The starting design was a nanobody that sat against a bacterial GGDEF domain-containing protein mainly through its CDR2 loop, with support from CDR1.

Target sequence: MASTSFYEQGSKLLTPSAFEFVLDTELKRAVRSQSFLTLVVLEAAREWDGMTVTADDGTVHEVAQIIGREVRDTDLLGHTDRGTVALVLLDADFEHSTRVIDRLISRIENYEFPTALRVAVGAACYPTHAVDAETLKRQAMSRPIAQWRGGPSHDRTSDRN

Starting nanobody: QVQLQESGGGLVQAGDSLRLSCAASGRTLSSYAMGWFRQAPGKEREFVAGIKGLLEITHYADFVKGRFTISRDNVKNTVYLQMNSLKPEDTAVYYCAAARYGTGGIRESDVDYWGQGTQVTVSS

Residues are numbered sequentially along each chain, not by an antibody scheme. All structures and binding outcomes here are computed predictions, not measurements.

In CDR2, Leu54 lay among the target's Val41, Ala120, Val121, Met141, Arg143 and Pro144, while Leu55 covered target strand residues Glu43 to Ala45 and Arg118 to Ala120. Both leucines hydrogen-bonded through the backbone to the target's Glu43, and the nearby Ile57 rested on target Ala45 and Thr52. In CDR1, Thr28 hydrogen-bonded to target Glu134 and Arg138, and Ser30 touched target Met141, whose backbone also bonded to the nanobody's framework Asn74.

Design 1 carried three CDR3 mutations: Thr103 to Glu, Gly104 to Ala and Asp110 to Glu. Thr103 had only grazed the target's Thr54 and Arg82, and the other two had no stable contact. Predicted affinity was higher, and this became the best design so far. Glu103 hydrogen-bonded to the side chain and backbone of target Thr54 and formed a salt bridge with Arg82. A longer, acidic side chain plausibly suited this polar, basic spot, although the three mutations were not tested separately.

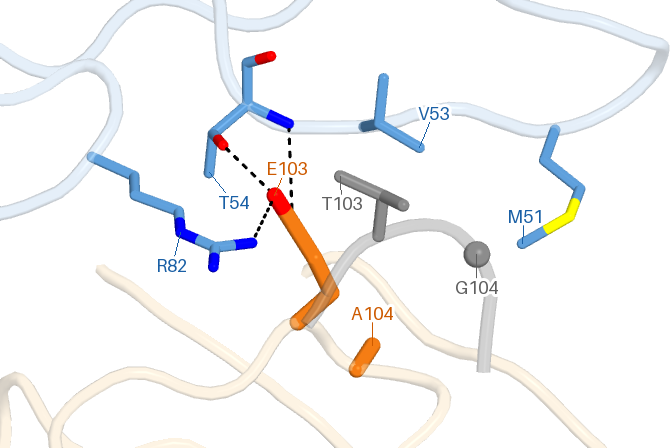
Thr103 to Glu and Gly104 to Ala near target Thr54 and Arg82, with old side chains gray, new ones orange and target residues blue. Only one of the repeated predictions is pictured each time, with dashes for its possible hydrogen bonds; the description keeps to bonds found in a majority of the models.

Design 2 changed CDR1 Arg27, which lightly touched the target's Glu134, to Gly. The calculation favored it, and the mutation was carried forward. Gly27 was just as marginal at the interface, and Asn74 lost its bond to target Met141, so the contacts did not explain the gain.

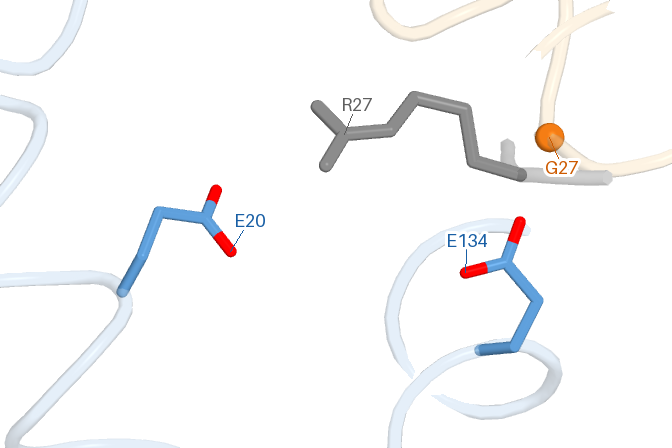
Arg27 to Gly, with target Glu20 and Glu134.

Design 3 combined Lys52 to Gly and Glu56 to Asp in CDR2 with Arg100 to His in CDR3. Lys52 had lain against target Thr54 and paired with Asp81, Glu56 had no lasting contact, and Arg100 had a salt bridge to target Glu20. Predicted affinity was essentially unchanged, so design 2 stayed the best so far. The nanobody shifted and lost both salt bridges, but His100 hydrogen-bonded to target Glu134 and the nanobody's Thr58 to target Thr52. The new bonds may have offset the losses.

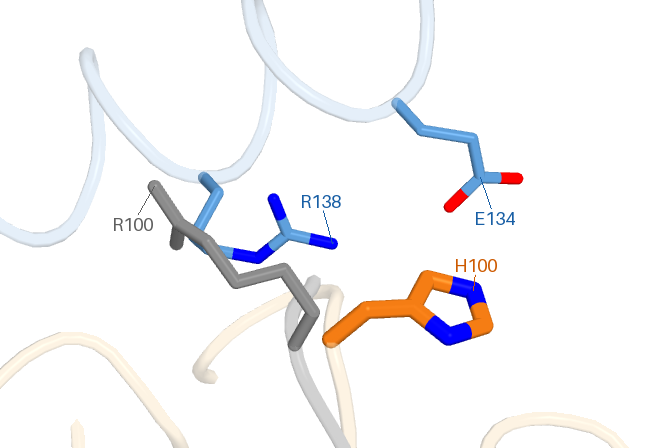
Arg100 to His near target Glu134 and Arg138, with the old binder laid onto the new pose.

Design 4 changed Tyr101 to Gly in CDR3. The tyrosine had leaned on the target's Pro16 and made a backbone hydrogen bond to Arg82. This was predicted to weaken binding and was dropped. Glycine kept the backbone bond but not the proline contact, and Arg100 lost its salt bridge to target Glu20. The ring probably supplied useful nonpolar surface and helped position the loop.

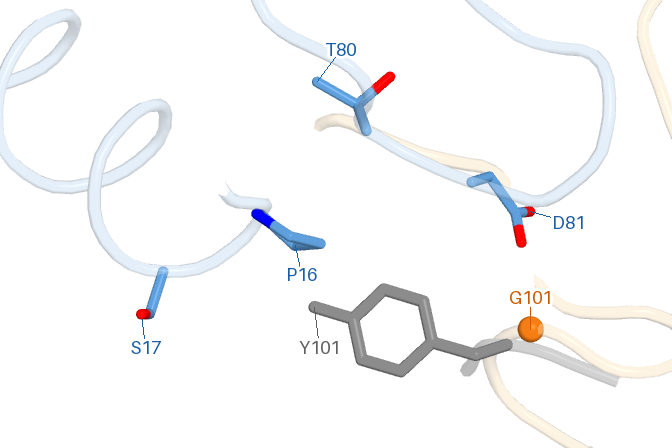
Tyr101 to Gly, with target Pro16, Ser17, Thr80 and Asp81.

Design 5 made Glu56 to Asp alone, at a CDR2 position with no persistent target contact. The calculation disfavored it, and it was not kept. Asp56 made no stable contact either, and Asn74 regained its bond to target Met141, leaving the decline unexplained.

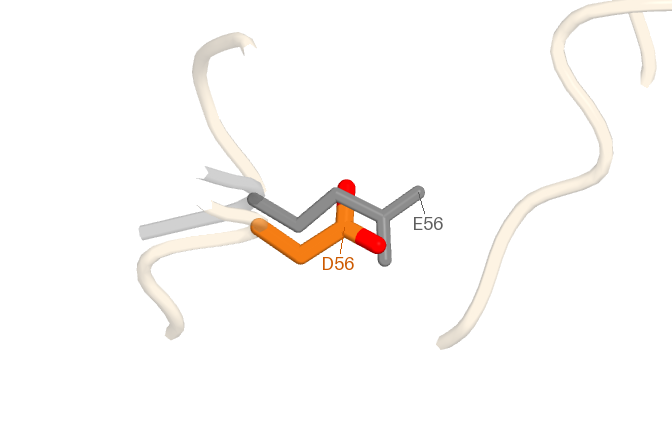
Glu56 to Asp, with no target residue close enough to draw.

Design 6 combined Thr28 to Ser, Glu103 to Leu and Glu110 to Asp. In the best design so far, Thr28 rested on target Arg138, Glu103 hydrogen-bonded to target Thr54, and both glutamates formed salt bridges with target Arg82. Predicted affinity was lower, and the mutations were discarded. The pose moved, placing Leu103 against the target's Phe19, Glu20, Thr80 and Lys137, while Ser28 and Asp110 had no steady partners. The new packing apparently did not repay the lost polar contacts, though no single mutation could be blamed.

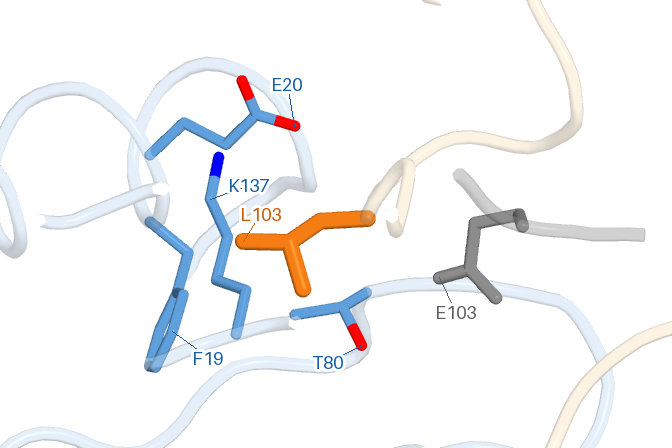
Glu103 to Leu among target Phe19, Glu20, Thr80 and Lys137, with the old binder laid onto the new pose.

Design 7 made Lys52 to Gly alone, removing the side chain that met the target's Thr54 and Asp81. It was strongly disfavored by the calculation and was rejected. No reliable binding pose emerged. The salt bridge to Asp81 likely helped anchor CDR2, although design 3 had tolerated its loss alongside other mutations and in a shifted pose.

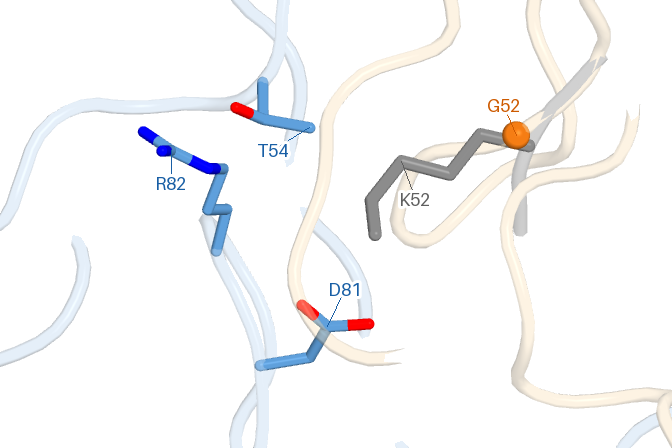
Lys52 to Gly near target Thr54, Asp81 and Arg82, with the variant laid onto the earlier pose.

Design 8 changed CDR2 His59, which just brushed the target's Met51, to Leu. Predicted affinity fell, so the histidine stayed. Leu59 found no stable partner, Lys52 came off target Thr54, and Arg100 parted from target Glu20. The cost may therefore have been indirect, through the seating of the loops.

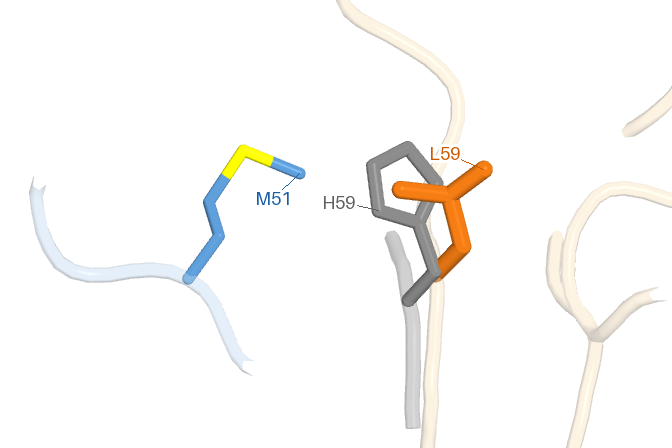
His59 to Leu, with target Met51.

Design 9 changed Gly102 to Leu, at a CDR3 position in faint contact with target Arg82. The mutation was predicted to weaken binding greatly and was set aside. Leu102 gained no lasting contact, and the nanobody lost the hydrogen bond from Glu103 to Thr54, the salt bridge from Arg100 to Glu20 and the packing of Thr28 on Arg138. Glycine may have allowed a loop shape that leucine could not adopt.

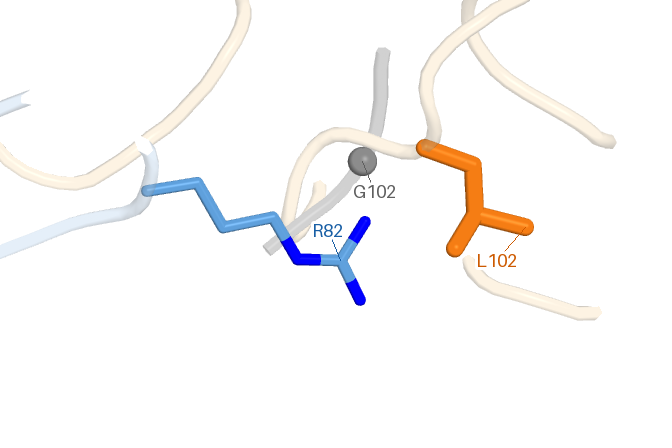
Gly102 to Leu beside target Arg82, with the old binder laid onto the new pose.

Design 10 changed Ser30 to Leu in CDR1, where the serine now scarcely reached the target's Arg138 and Met141. This was predicted to strengthen binding, and it replaced design 2 as the best design so far. Leu30 packed against target Lys137 and Met141, and Asn74 bonded to the Met141 backbone again. Burying the leucine against methionine and the aliphatic stem of lysine probably outweighed the lost contacts of Thr28 with target Arg138 and Arg100 with target Glu20.

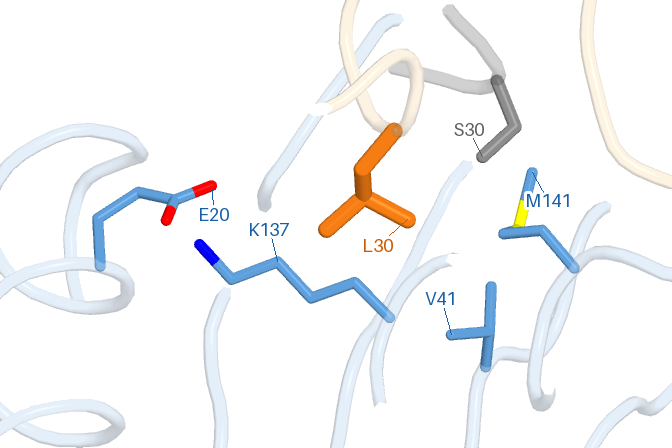
Ser30 to Leu among target Glu20, Val41, Lys137 and Met141, with the old binder laid onto the new pose.

Design 11 combined Gly53 to Tyr, Arg100 to His and Glu103 to Leu. Gly53 in CDR2 had skimmed the target's Glu43 and Met141, Arg100 no longer had a stable partner, and Glu103 held target Thr54 and Arg82. Predicted affinity was far lower, and none of the three was kept. The complex could not be modelled with confidence. Crowding at position 53 and loss of the Glu103 bonds were both possible causes.

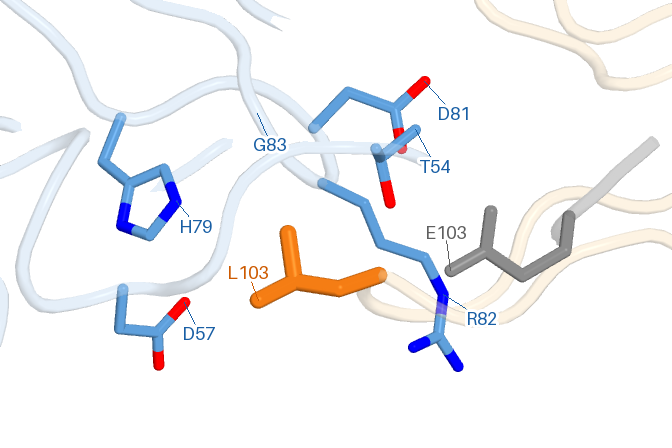
Glu103 to Leu near target Thr54, Asp81 and Arg82, with the variant laid onto the earlier pose.

Design 12 carried Ile57 to Leu, Tyr101 to Gln and Glu103 to Thr. Ile57 had rested on target Ala45 and Thr52, Tyr101 on target Pro16 and Asp81, and Glu103 on target Thr54 and Arg82. The calculation heavily disfavored the combination, and design 10 stood. Leu57 preserved the isoleucine's contacts, but Gln101 had no steady ones and Thr103 only grazed target Thr54. That pointed to CDR3 as the likelier source of the loss.

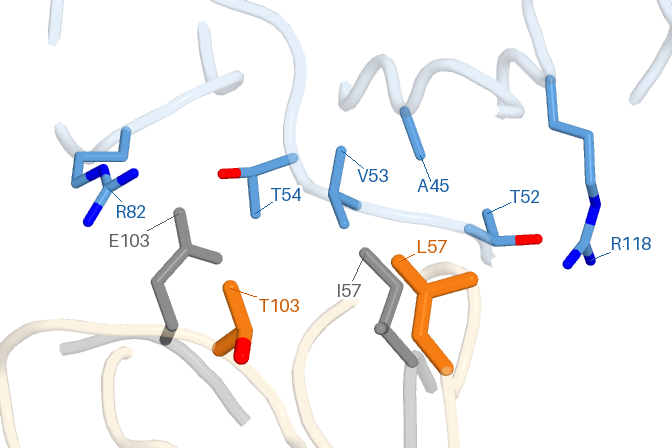
Ile57 to Leu and Glu103 to Thr, with target Ala45, Thr52, Thr54 and Arg82.

Design 13 altered the same positions, and so the same contacts, with Ile57 to Ser, Tyr101 to Arg and Glu103 to Tyr. Predicted affinity dropped sharply, and the design was abandoned. It had no dependable pose to inspect. Serine offered less nonpolar surface, and the CDR3 mutations removed an acid and added a base near target Arg82, any of which could have contributed.

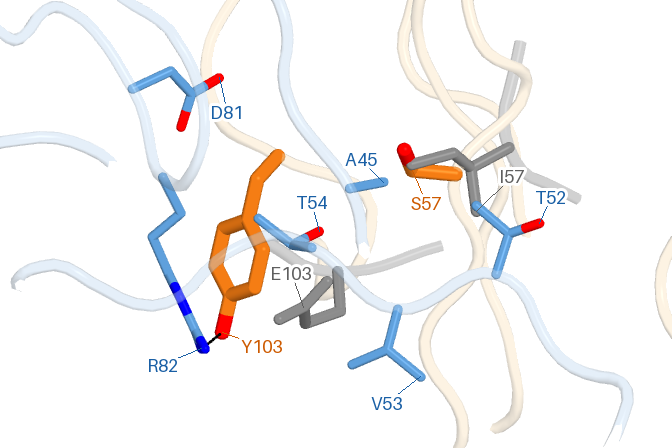
Ile57 to Ser and Glu103 to Tyr, with target Ala45, Thr52, Thr54, Asp81 and Arg82.

Design 14 combined Leu54 to Lys, Tyr101 to Trp and Glu103 to His. Leu54 had nestled among the target's Glu43, Ala120, Val121, Met141, Arg143 and Pro144, while the CDR3 pair engaged target Pro16, Thr54, Asp81 and Arg82. Binding was predicted to be much weaker, and the mutations were dropped. The pose was again uncertain. A charged lysine would be costly in that largely nonpolar pocket, but its effect could not be separated from those in CDR3.

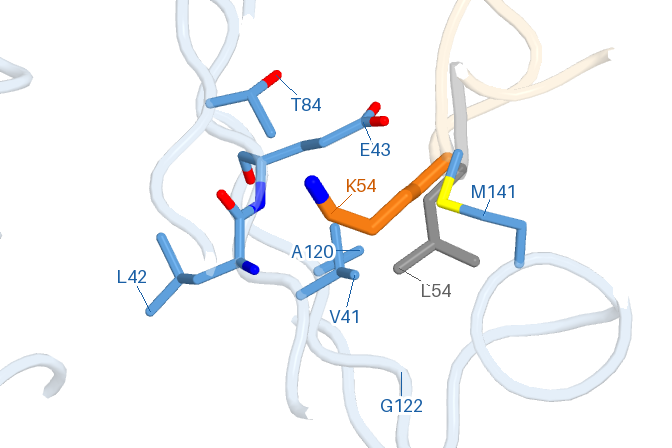
Leu54 to Lys among target Val41, Glu43, Ala120 and Met141, with the variant laid onto the earlier pose.

Design 15 returned to Glu56 to Asp, now with Leu30 present and with Glu56 still lacking any stable target contact. The calculation favored it, making this the best design so far. Asp56 had no steady partner, but framework Arg72 now hydrogen-bonded to the backbone of target Met141, and Asn74 switched to that of target Arg138. Since the same mutation had been disfavored in design 5, its effect was probably indirect and dependent on the background.

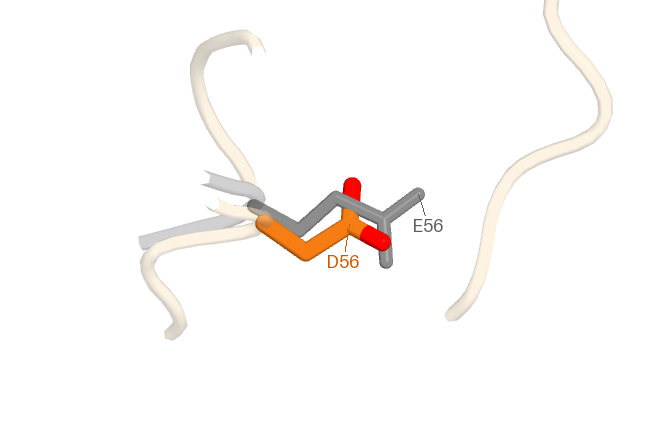
Glu56 to Asp, shown without target residues because none lies close enough.

Design 16 applied Lys52 to Gly to this new background, where the lysine still touched target Thr54 and paired with Asp81. Predicted affinity was much lower, so the lysine was retained. Gly52 held no contact, and the nanobody shifted, breaking the backbone bonds from Thr28 to target Lys137 and from Leu30 to target Glu20. As in design 7, the lysine seemed to steady the pose well beyond its own site.

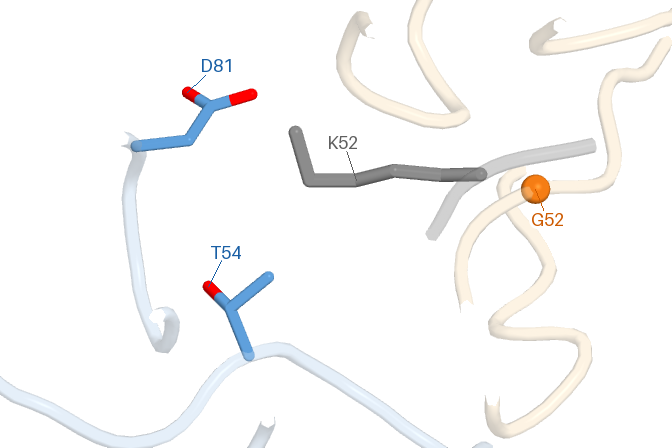
Lys52 to Gly, with target Thr54 and Asp81.

Design 17 changed Leu55 to Trp. The leucine had lain across the target's Glu43, Arg118 and Ala120, with a backbone hydrogen bond to Glu43. The calculation strongly disfavored the mutation, and it was not adopted. No trustworthy pose was found, possibly because the indole ring was too bulky to let CDR2 sit close to the strands.

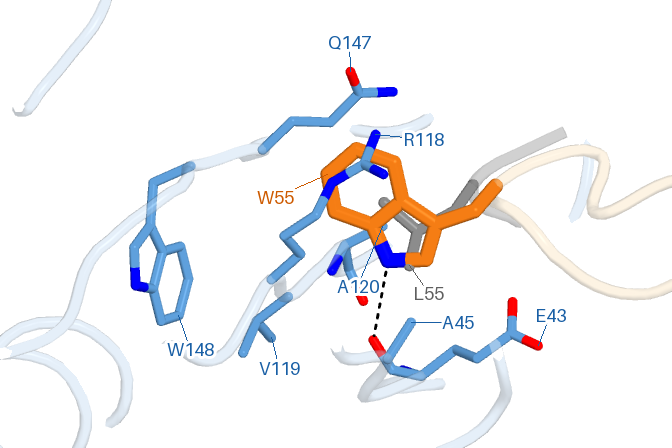
Leu55 to Trp, with target Glu43, Ala45, Arg118, Ala120 and Trp148.

Design 18 changed Gly53, which lightly contacted the target's Glu43 and Met141, to Glu. This was predicted to weaken binding substantially, and the glycine stayed. Glu53 packed on target Met141, but Leu54 left target Arg143, and Leu30 lost its hold on target Glu20 and Val41. Added bulk, perhaps with repulsion from target Glu43, likely disturbed the fit.

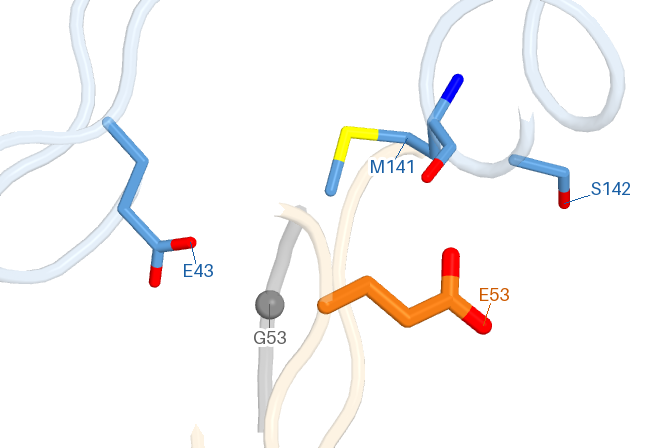
Gly53 to Glu, with target Glu43, Met141 and Ser142.

The best design overall was design 15, with a confidently modelled interface and a far higher predicted affinity than the start. It carried Arg27 to Gly, Ser30 to Leu, Glu56 to Asp, Thr103 to Glu, Gly104 to Ala and Asp110 to Glu.

Final nanobody: QVQLQESGGGLVQAGDSLRLSCAASGGTLLSYAMGWFRQAPGKEREFVAGIKGLLDITHYADFVKGRFTISRDNVKNTVYLQMNSLKPEDTAVYYCAAARYGEAGIRESEVDYWGQGTQVTVSS

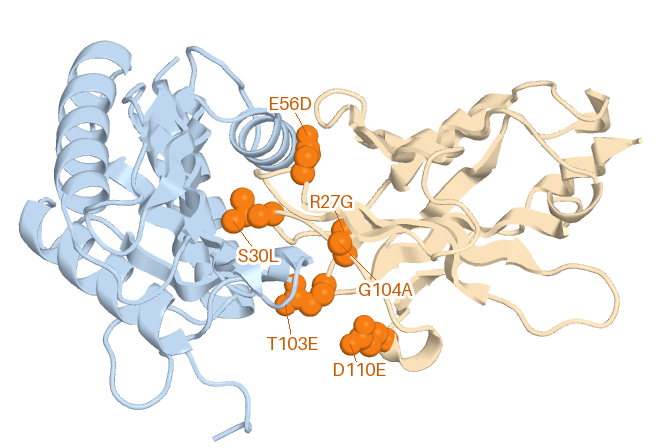
The whole final complex, with the target pale blue, the binder pale orange and side chains that differ from the start as orange spheres.

Taken together, the predictions favored a nonpolar core with polar anchors around it. Leu54 and Leu55 carried the center, packing around the target's Ala120 and bonding through the backbone to its Glu43, with the aliphatic Ile57 alongside on target Thr52. A leucine at position 30 extended that packing to target Val41, Lys137 and Met141, while framework Arg72 and Asn74 bonded to the backbone of the adjoining target helix. On the polar side, the predictions favored a positive Lys52 opposite target Asp81, an aromatic Tyr101 on target Pro16, and an acidic Glu103 by target Thr54 and Arg82, although position 103 was never changed alone.

The calculation disfavored larger residues in place of Gly53 or Gly102, tryptophan at 55, leucine at 59, and glycine at 101 or, on its own, at 52. A charge at 54 was also suspect, though tested only in combination. Peripheral positions such as 27 and 56 affected predicted binding without firm contacts of their own, so mutations there were best judged afresh in each background.